# Binder mutations at the interface with a DUF302 domain-containing protein

The target was a bacterial DUF302 domain-containing protein.

Target sequence: MLATDFPEYSREISDLLNGIVKAGHATLINLQIDQRSAVRGLINSHLLFQDDSELHLREFVDLTQVEPRVMYVYHFQDASGKLVFRYDNAVHRPPLPQLSHKHIADEVIAALAPTLMDVLDEILARHVAGD

Starting binder sequence: MTKEERLLELFKEYIRLMREGIPNSNKGWKFEEEVIKAFFEVFPDDKAVEIDKNMDDAEEAERLFNKYYSEL

All structures and outcomes here were computed rather than measured, and real binding may differ.

## Helix 3 and the loops

Mutating binder aspartate 56 to threonine was predicted to impair binding severely. The loop aspartate had only grazed target Ala90, yet the variant could not be placed with confidence. So slight a contact did not explain the loss.

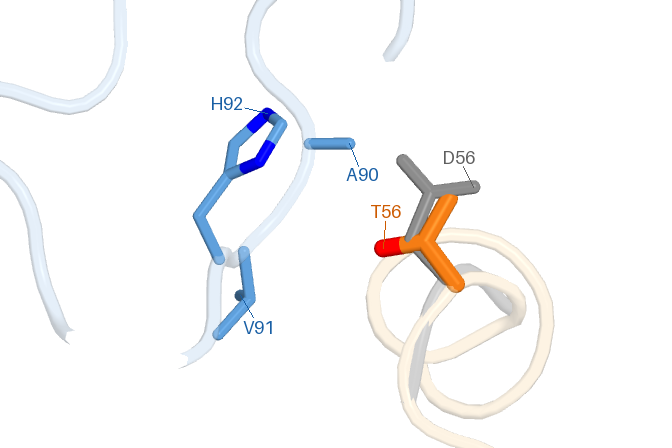
Aspartate 56 to threonine, overlaid on the earlier pose, with the old side chain gray, the new one orange and target Ala90, Val91 and His92 blue. Only one of the repeated predictions is pictured each time, with dashes for its possible hydrogen bonds; the text counts only contacts that most of the models share.

A variant combining asparagine 26 to proline with valine 49 to leucine was predicted to impair binding. Proline gave up a faint loop contact with target Gln77, while leucine in helix 3 stayed against target Phe60 and also reached Val70. Either a stiffer loop or the added bulk could have been responsible.

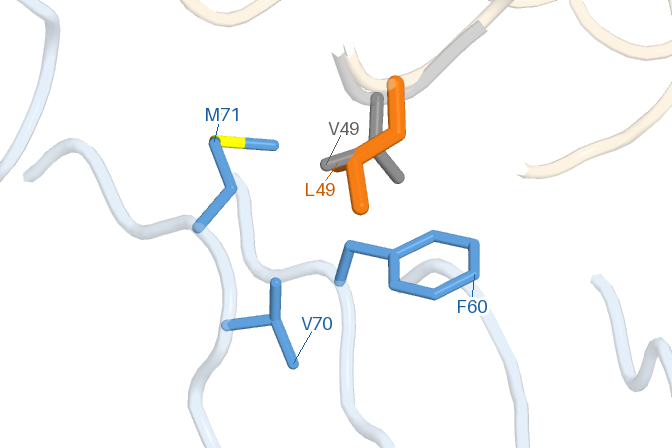
Valine 49 to leucine, with target Phe60, Val70 and Met71.

Changing asparagine 26 to leucine and aspartate 57 to asparagine left predicted binding about the same. Leucine settled against target His46, but the neutral Asn57 lost the salt bridge to target Arg93. The effects may have cancelled.

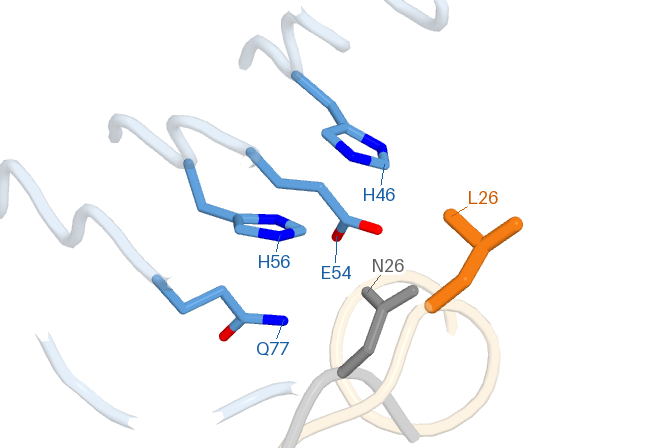
Asparagine 26 to leucine, with target His46 and Gln77.

Together, glutamate 32 to tryptophan and aspartate 45 to glutamine were predicted to impair binding greatly, and no reliable pose emerged. Binder Glu32 had merely brushed target Arg58, whereas Asp45 had rested on target Phe60 and formed salt bridges with Arg36 and Arg40. Losing that charge pairing was a plausible cause, although the bulky tryptophan could also have contributed.

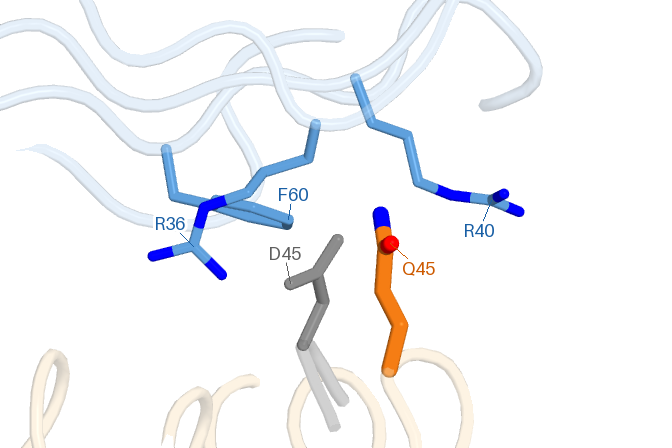
Aspartate 45 to glutamine, with target Arg36, Arg40 and Phe60.

## The face of the target's strands

The mutation of aspartate 52 to serine was predicted to improve binding greatly, and this variant replaced the starting binder as the best design so far. Serine gave up a salt bridge to target Arg58 but remained against Met71, and binder Lys53 gained contact with target Ala90. A small, neutral residue may have let helix 3 sit better, since a salt bridge does not always repay the cost of removing water from its charges.

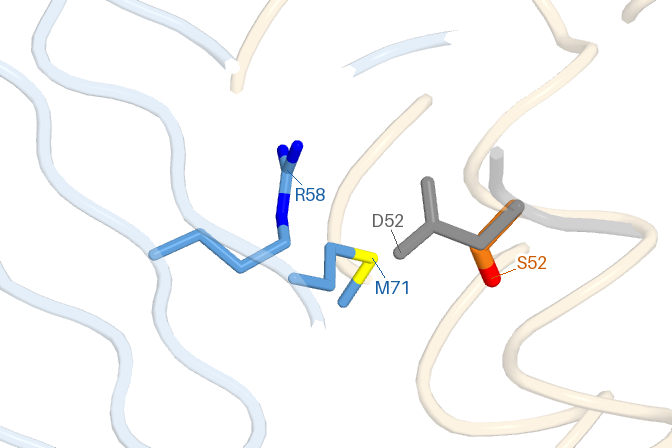
Aspartate 52 to serine, with target Arg58 and Met71.

Adding serine 25 to arginine and tryptophan 29 to isoleucine was predicted to improve binding, and both were carried forward. In helix 2, isoleucine kept the tryptophan's contacts with target His56 and His75 but not Arg58 or Val73. Binder Lys30 now met target His56, and binder Glu32 paired with target Arg86. Unlike the unengaged serine, Arg25 also approached Arg86, despite their like charges. The smaller residue at 29 perhaps let the helix settle, but neither mutation was tested alone.

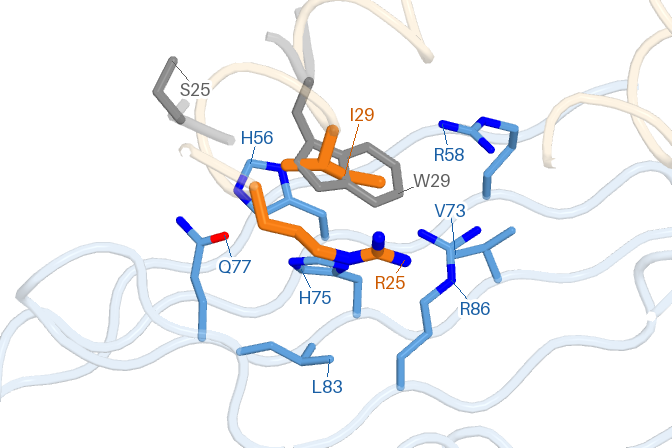
Tryptophan 29 to isoleucine and serine 25 to arginine, with target His56, His75 and Arg86.

Predicted binding hardly moved on mutating isoleucine 36 to threonine. Both helix 2 side chains lay against target Arg58, suggesting that either branched residue sufficed. Isoleucine was retained.

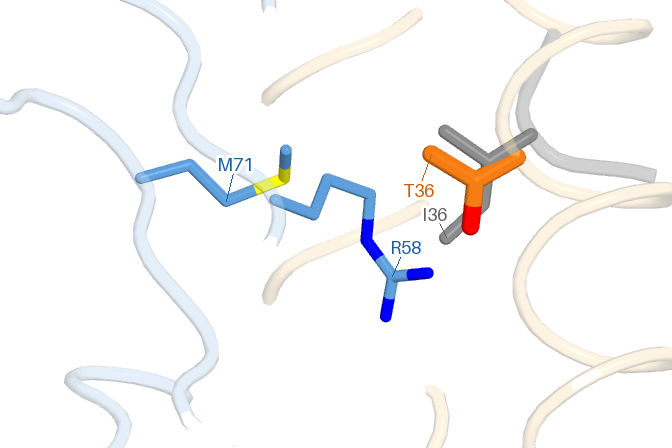
Isoleucine 36 to threonine, with target Arg58 and Met71.

Glutamate 33 to arginine, paired with phenylalanine 40 to tryptophan, was predicted to impair binding severely and left the binder's placement uncertain. Glu33 had touched target Asn44, while Phe40 had nestled among target Arg36, Leu42 and Phe60. The larger ring may not have fitted, or the new positive charge may have been repelled by this arginine-rich face.

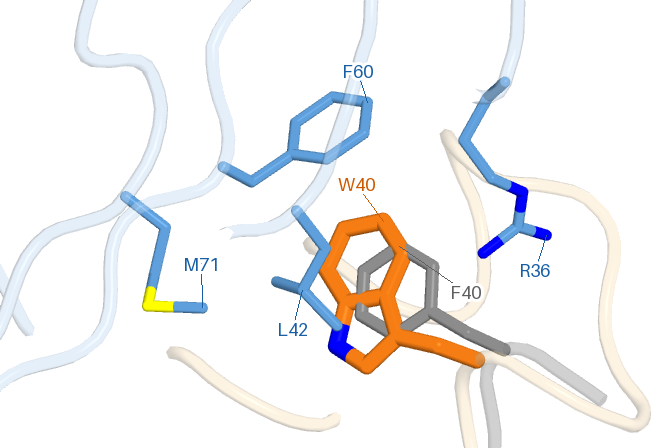
Phenylalanine 40 to tryptophan, with target Arg36, Leu42 and Phe60.

## Helix 2 and the loop before it

Mutating arginine 25 to tyrosine and asparagine 26 to glutamate made little predicted difference, and neither was kept. Tyrosine removed the positive charge near target Arg86 but only skimmed Gln77, and glutamate lost the asparagine's contact with target Gly81.

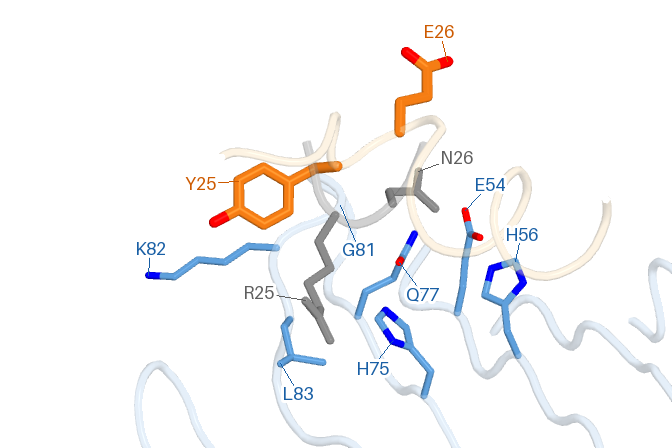
Arginine 25 to tyrosine and asparagine 26 to glutamate, with target Gln77, Gly81 and Leu83.

A variant carrying proline 23 to isoleucine and lysine 37 to leucine was predicted to improve binding and became the best design so far. Leucine exchanged a hydrogen bond to target Gln32 for packing against Leu42 and Asn44. Neither residue at 23 engaged the target steadily, but binder Arg25 gained hydrogen bonds to target Arg86, His92 and His103. Nonpolar packing at 37, a loop freed from proline's constraint, or both could have accounted for the gain.

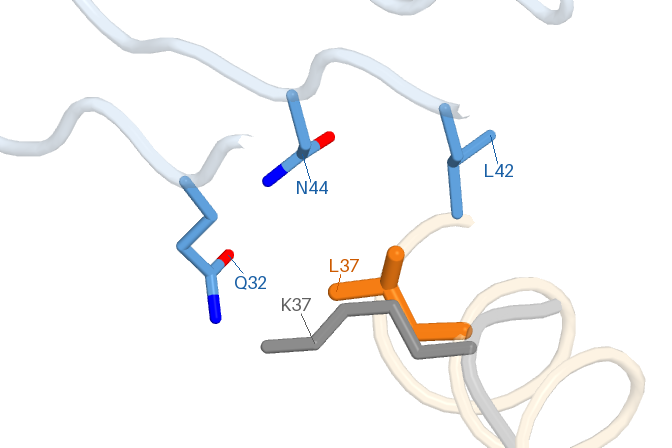
Lysine 37 to leucine, with target Gln32, Leu42 and Asn44.

Arginine 25 to glutamine with asparagine 54 to isoleucine was predicted to impair binding. Glutamine lost the arginine's hydrogen bonds, and neighbouring Asn26 let go of target Leu83 and His103. Position 54 still touched target Val91, so the detached loop seemed the likelier cause.

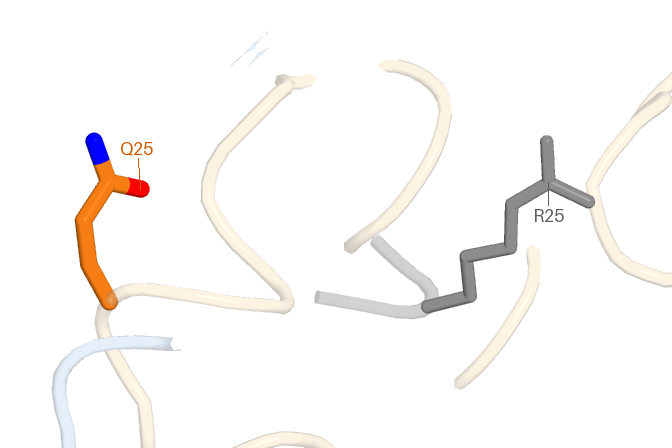
Arginine 25 to glutamine, with the earlier binder overlaid on the new pose.

When asparagine 26 to tryptophan accompanied leucine 37 to tyrosine, the pair was predicted to impair binding. Tryptophan preserved the contacts with target Leu83 and His103, and tyrosine stayed on target Leu42. However, binder positions 33 and 37 both lost target Asn44, and Arg25 lost its bond to target His92. The larger rings may have displaced their neighbours.

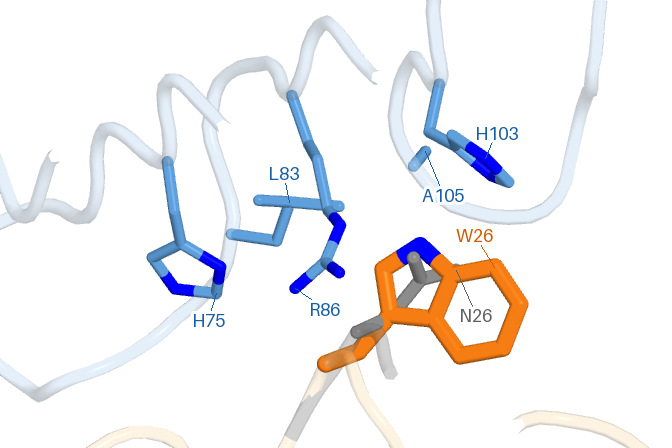
Asparagine 26 to tryptophan, with target Leu83 and His103.

## The target's Val91 loop and the strands

Replacing asparagine 54 with tryptophan left predicted binding essentially unchanged, so asparagine stayed. The ring kept target Val91 and reached Arg93, but binder Asp57 stopped packing against that arginine, apparently trading one contact for another.

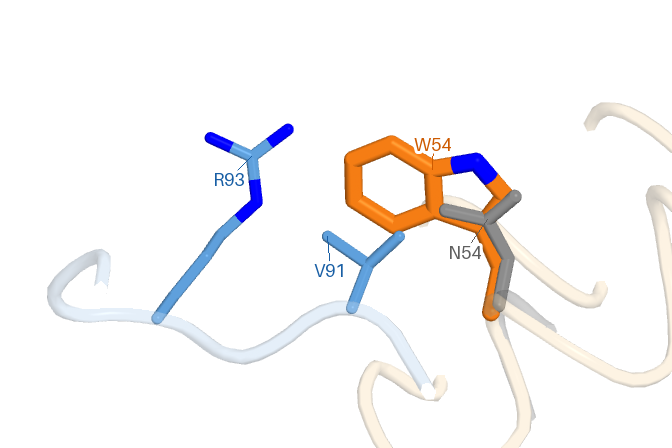
Asparagine 54 to tryptophan, with target Val91 and Arg93.

Glutamate 33 to tyrosine was predicted to impair binding greatly. Glutamate had hydrogen-bonded to target Asn44, whereas tyrosine lay against target His56, Leu57 and Arg58 and bonded to their backbone. Binder Arg25 meanwhile lost its bonds to target His92 and His103, suggesting that accommodating the ring disturbed the binder's loop.

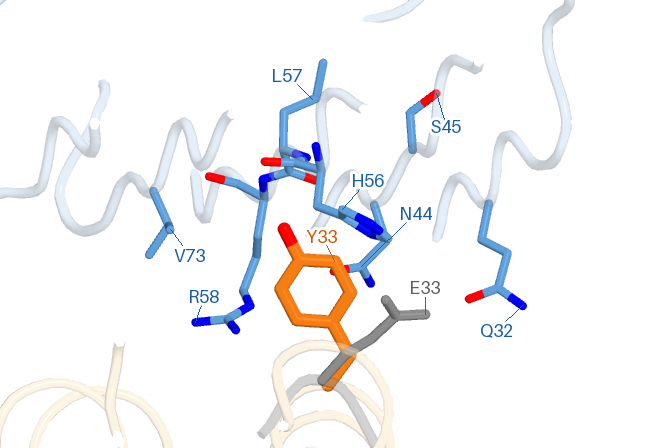
Glutamate 33 to tyrosine, with target Asn44, His56, Leu57 and Arg58.

Combining glutamate 33 to aspartate with lysine 53 to arginine had no clear effect on predicted binding, and the pair was set aside. The shorter acid traded target Asn44 for a salt bridge with Arg58. Arginine preserved the lysine's packing against target Met71 and Asn89 and its backbone bond to Val91.

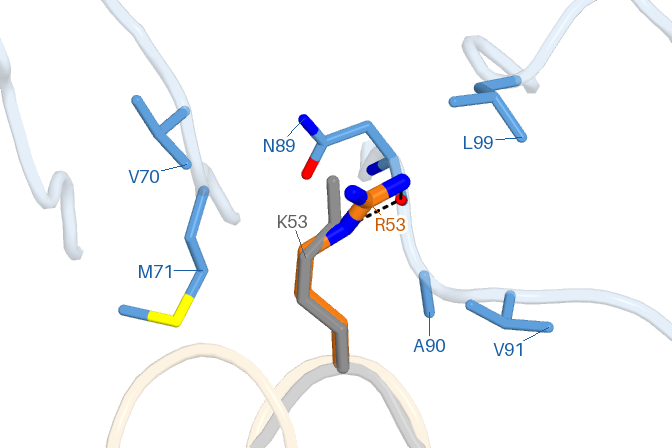
Lysine 53 to arginine in the double mutant, with target Met71, Asn89 and Val91.

Alone, lysine 53 to arginine was also predicted to be neutral, and lysine remained. The side-chain hydrogen bond moved from the backbone of target Val70 to that of Asn89, so either long, positive residue appeared to serve.

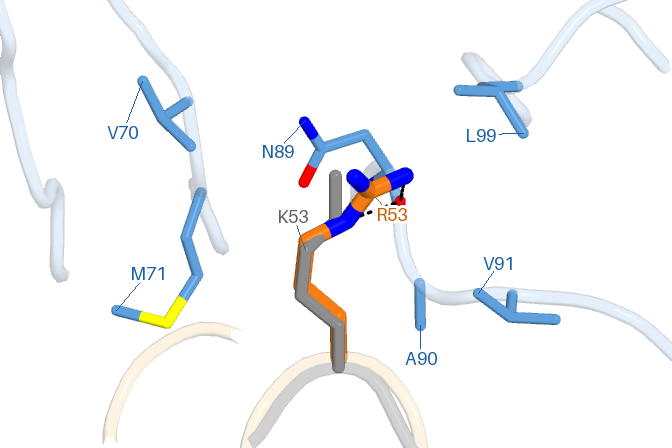
Lysine 53 to arginine alone, with target Val70, Met71 and Asn89.

Isoleucine 36 to arginine plus lysine 53 to glutamate was predicted to impair binding severely, with no dependable pose. In the previous arrangement, the new arginine would have faced target Arg58, and glutamate could not have donated the lysine's hydrogen bond to target Val70. Either mismatch might have been enough.

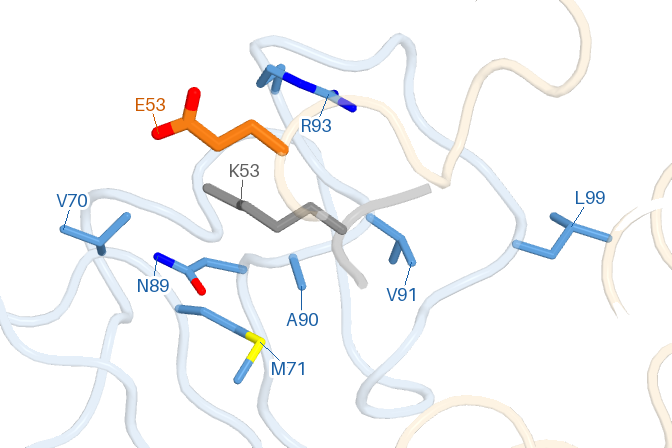
Lysine 53 to glutamate, with target Val70, Met71 and Asn89.

## The whole interface

The best design overall carried proline 23 to isoleucine, serine 25 to arginine, tryptophan 29 to isoleucine, lysine 37 to leucine and aspartate 52 to serine. Together these were predicted to improve binding greatly over the start, with a confidently modelled interface.

Final binder sequence: MTKEERLLELFKEYIRLMREGIINRNKGIKFEEEVILAFFEVFPDDKAVEISKNMDDAEEAERLFNKYYSEL

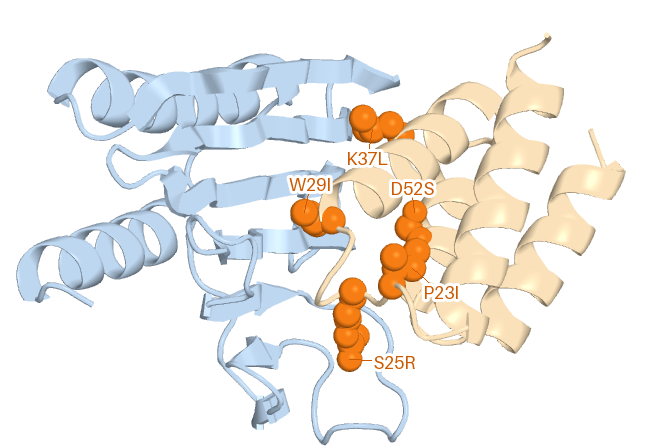
The final complex, with the target pale blue, the binder pale orange and the mutated side chains as orange spheres.

The predictions favored nonpolar binder residues along the target's strands: Ile29 on His56 and His75, Leu37 on Leu42, and Phe40 and Val49 on Phe60. Binder position 36 accepted isoleucine or threonine, and position 52 preferred serine to aspartate.

Around this core, they favored an acid at binder position 33, Glu32 facing target Arg58 and Arg86, and Asp45 facing target Arg36 and Arg40. Binder Arg25 and Asn26 supplied hydrogen bonds around target His103, while lysine or arginine at binder position 53 held the target's Val91 loop.

They argued against tyrosine at binder position 33 and threonine at 56. Paired mutations also cautioned, less conclusively, against larger rings at 37 or 40, neutralizing Asp45, placing arginine at 33 or 36, and making position 53 acidic.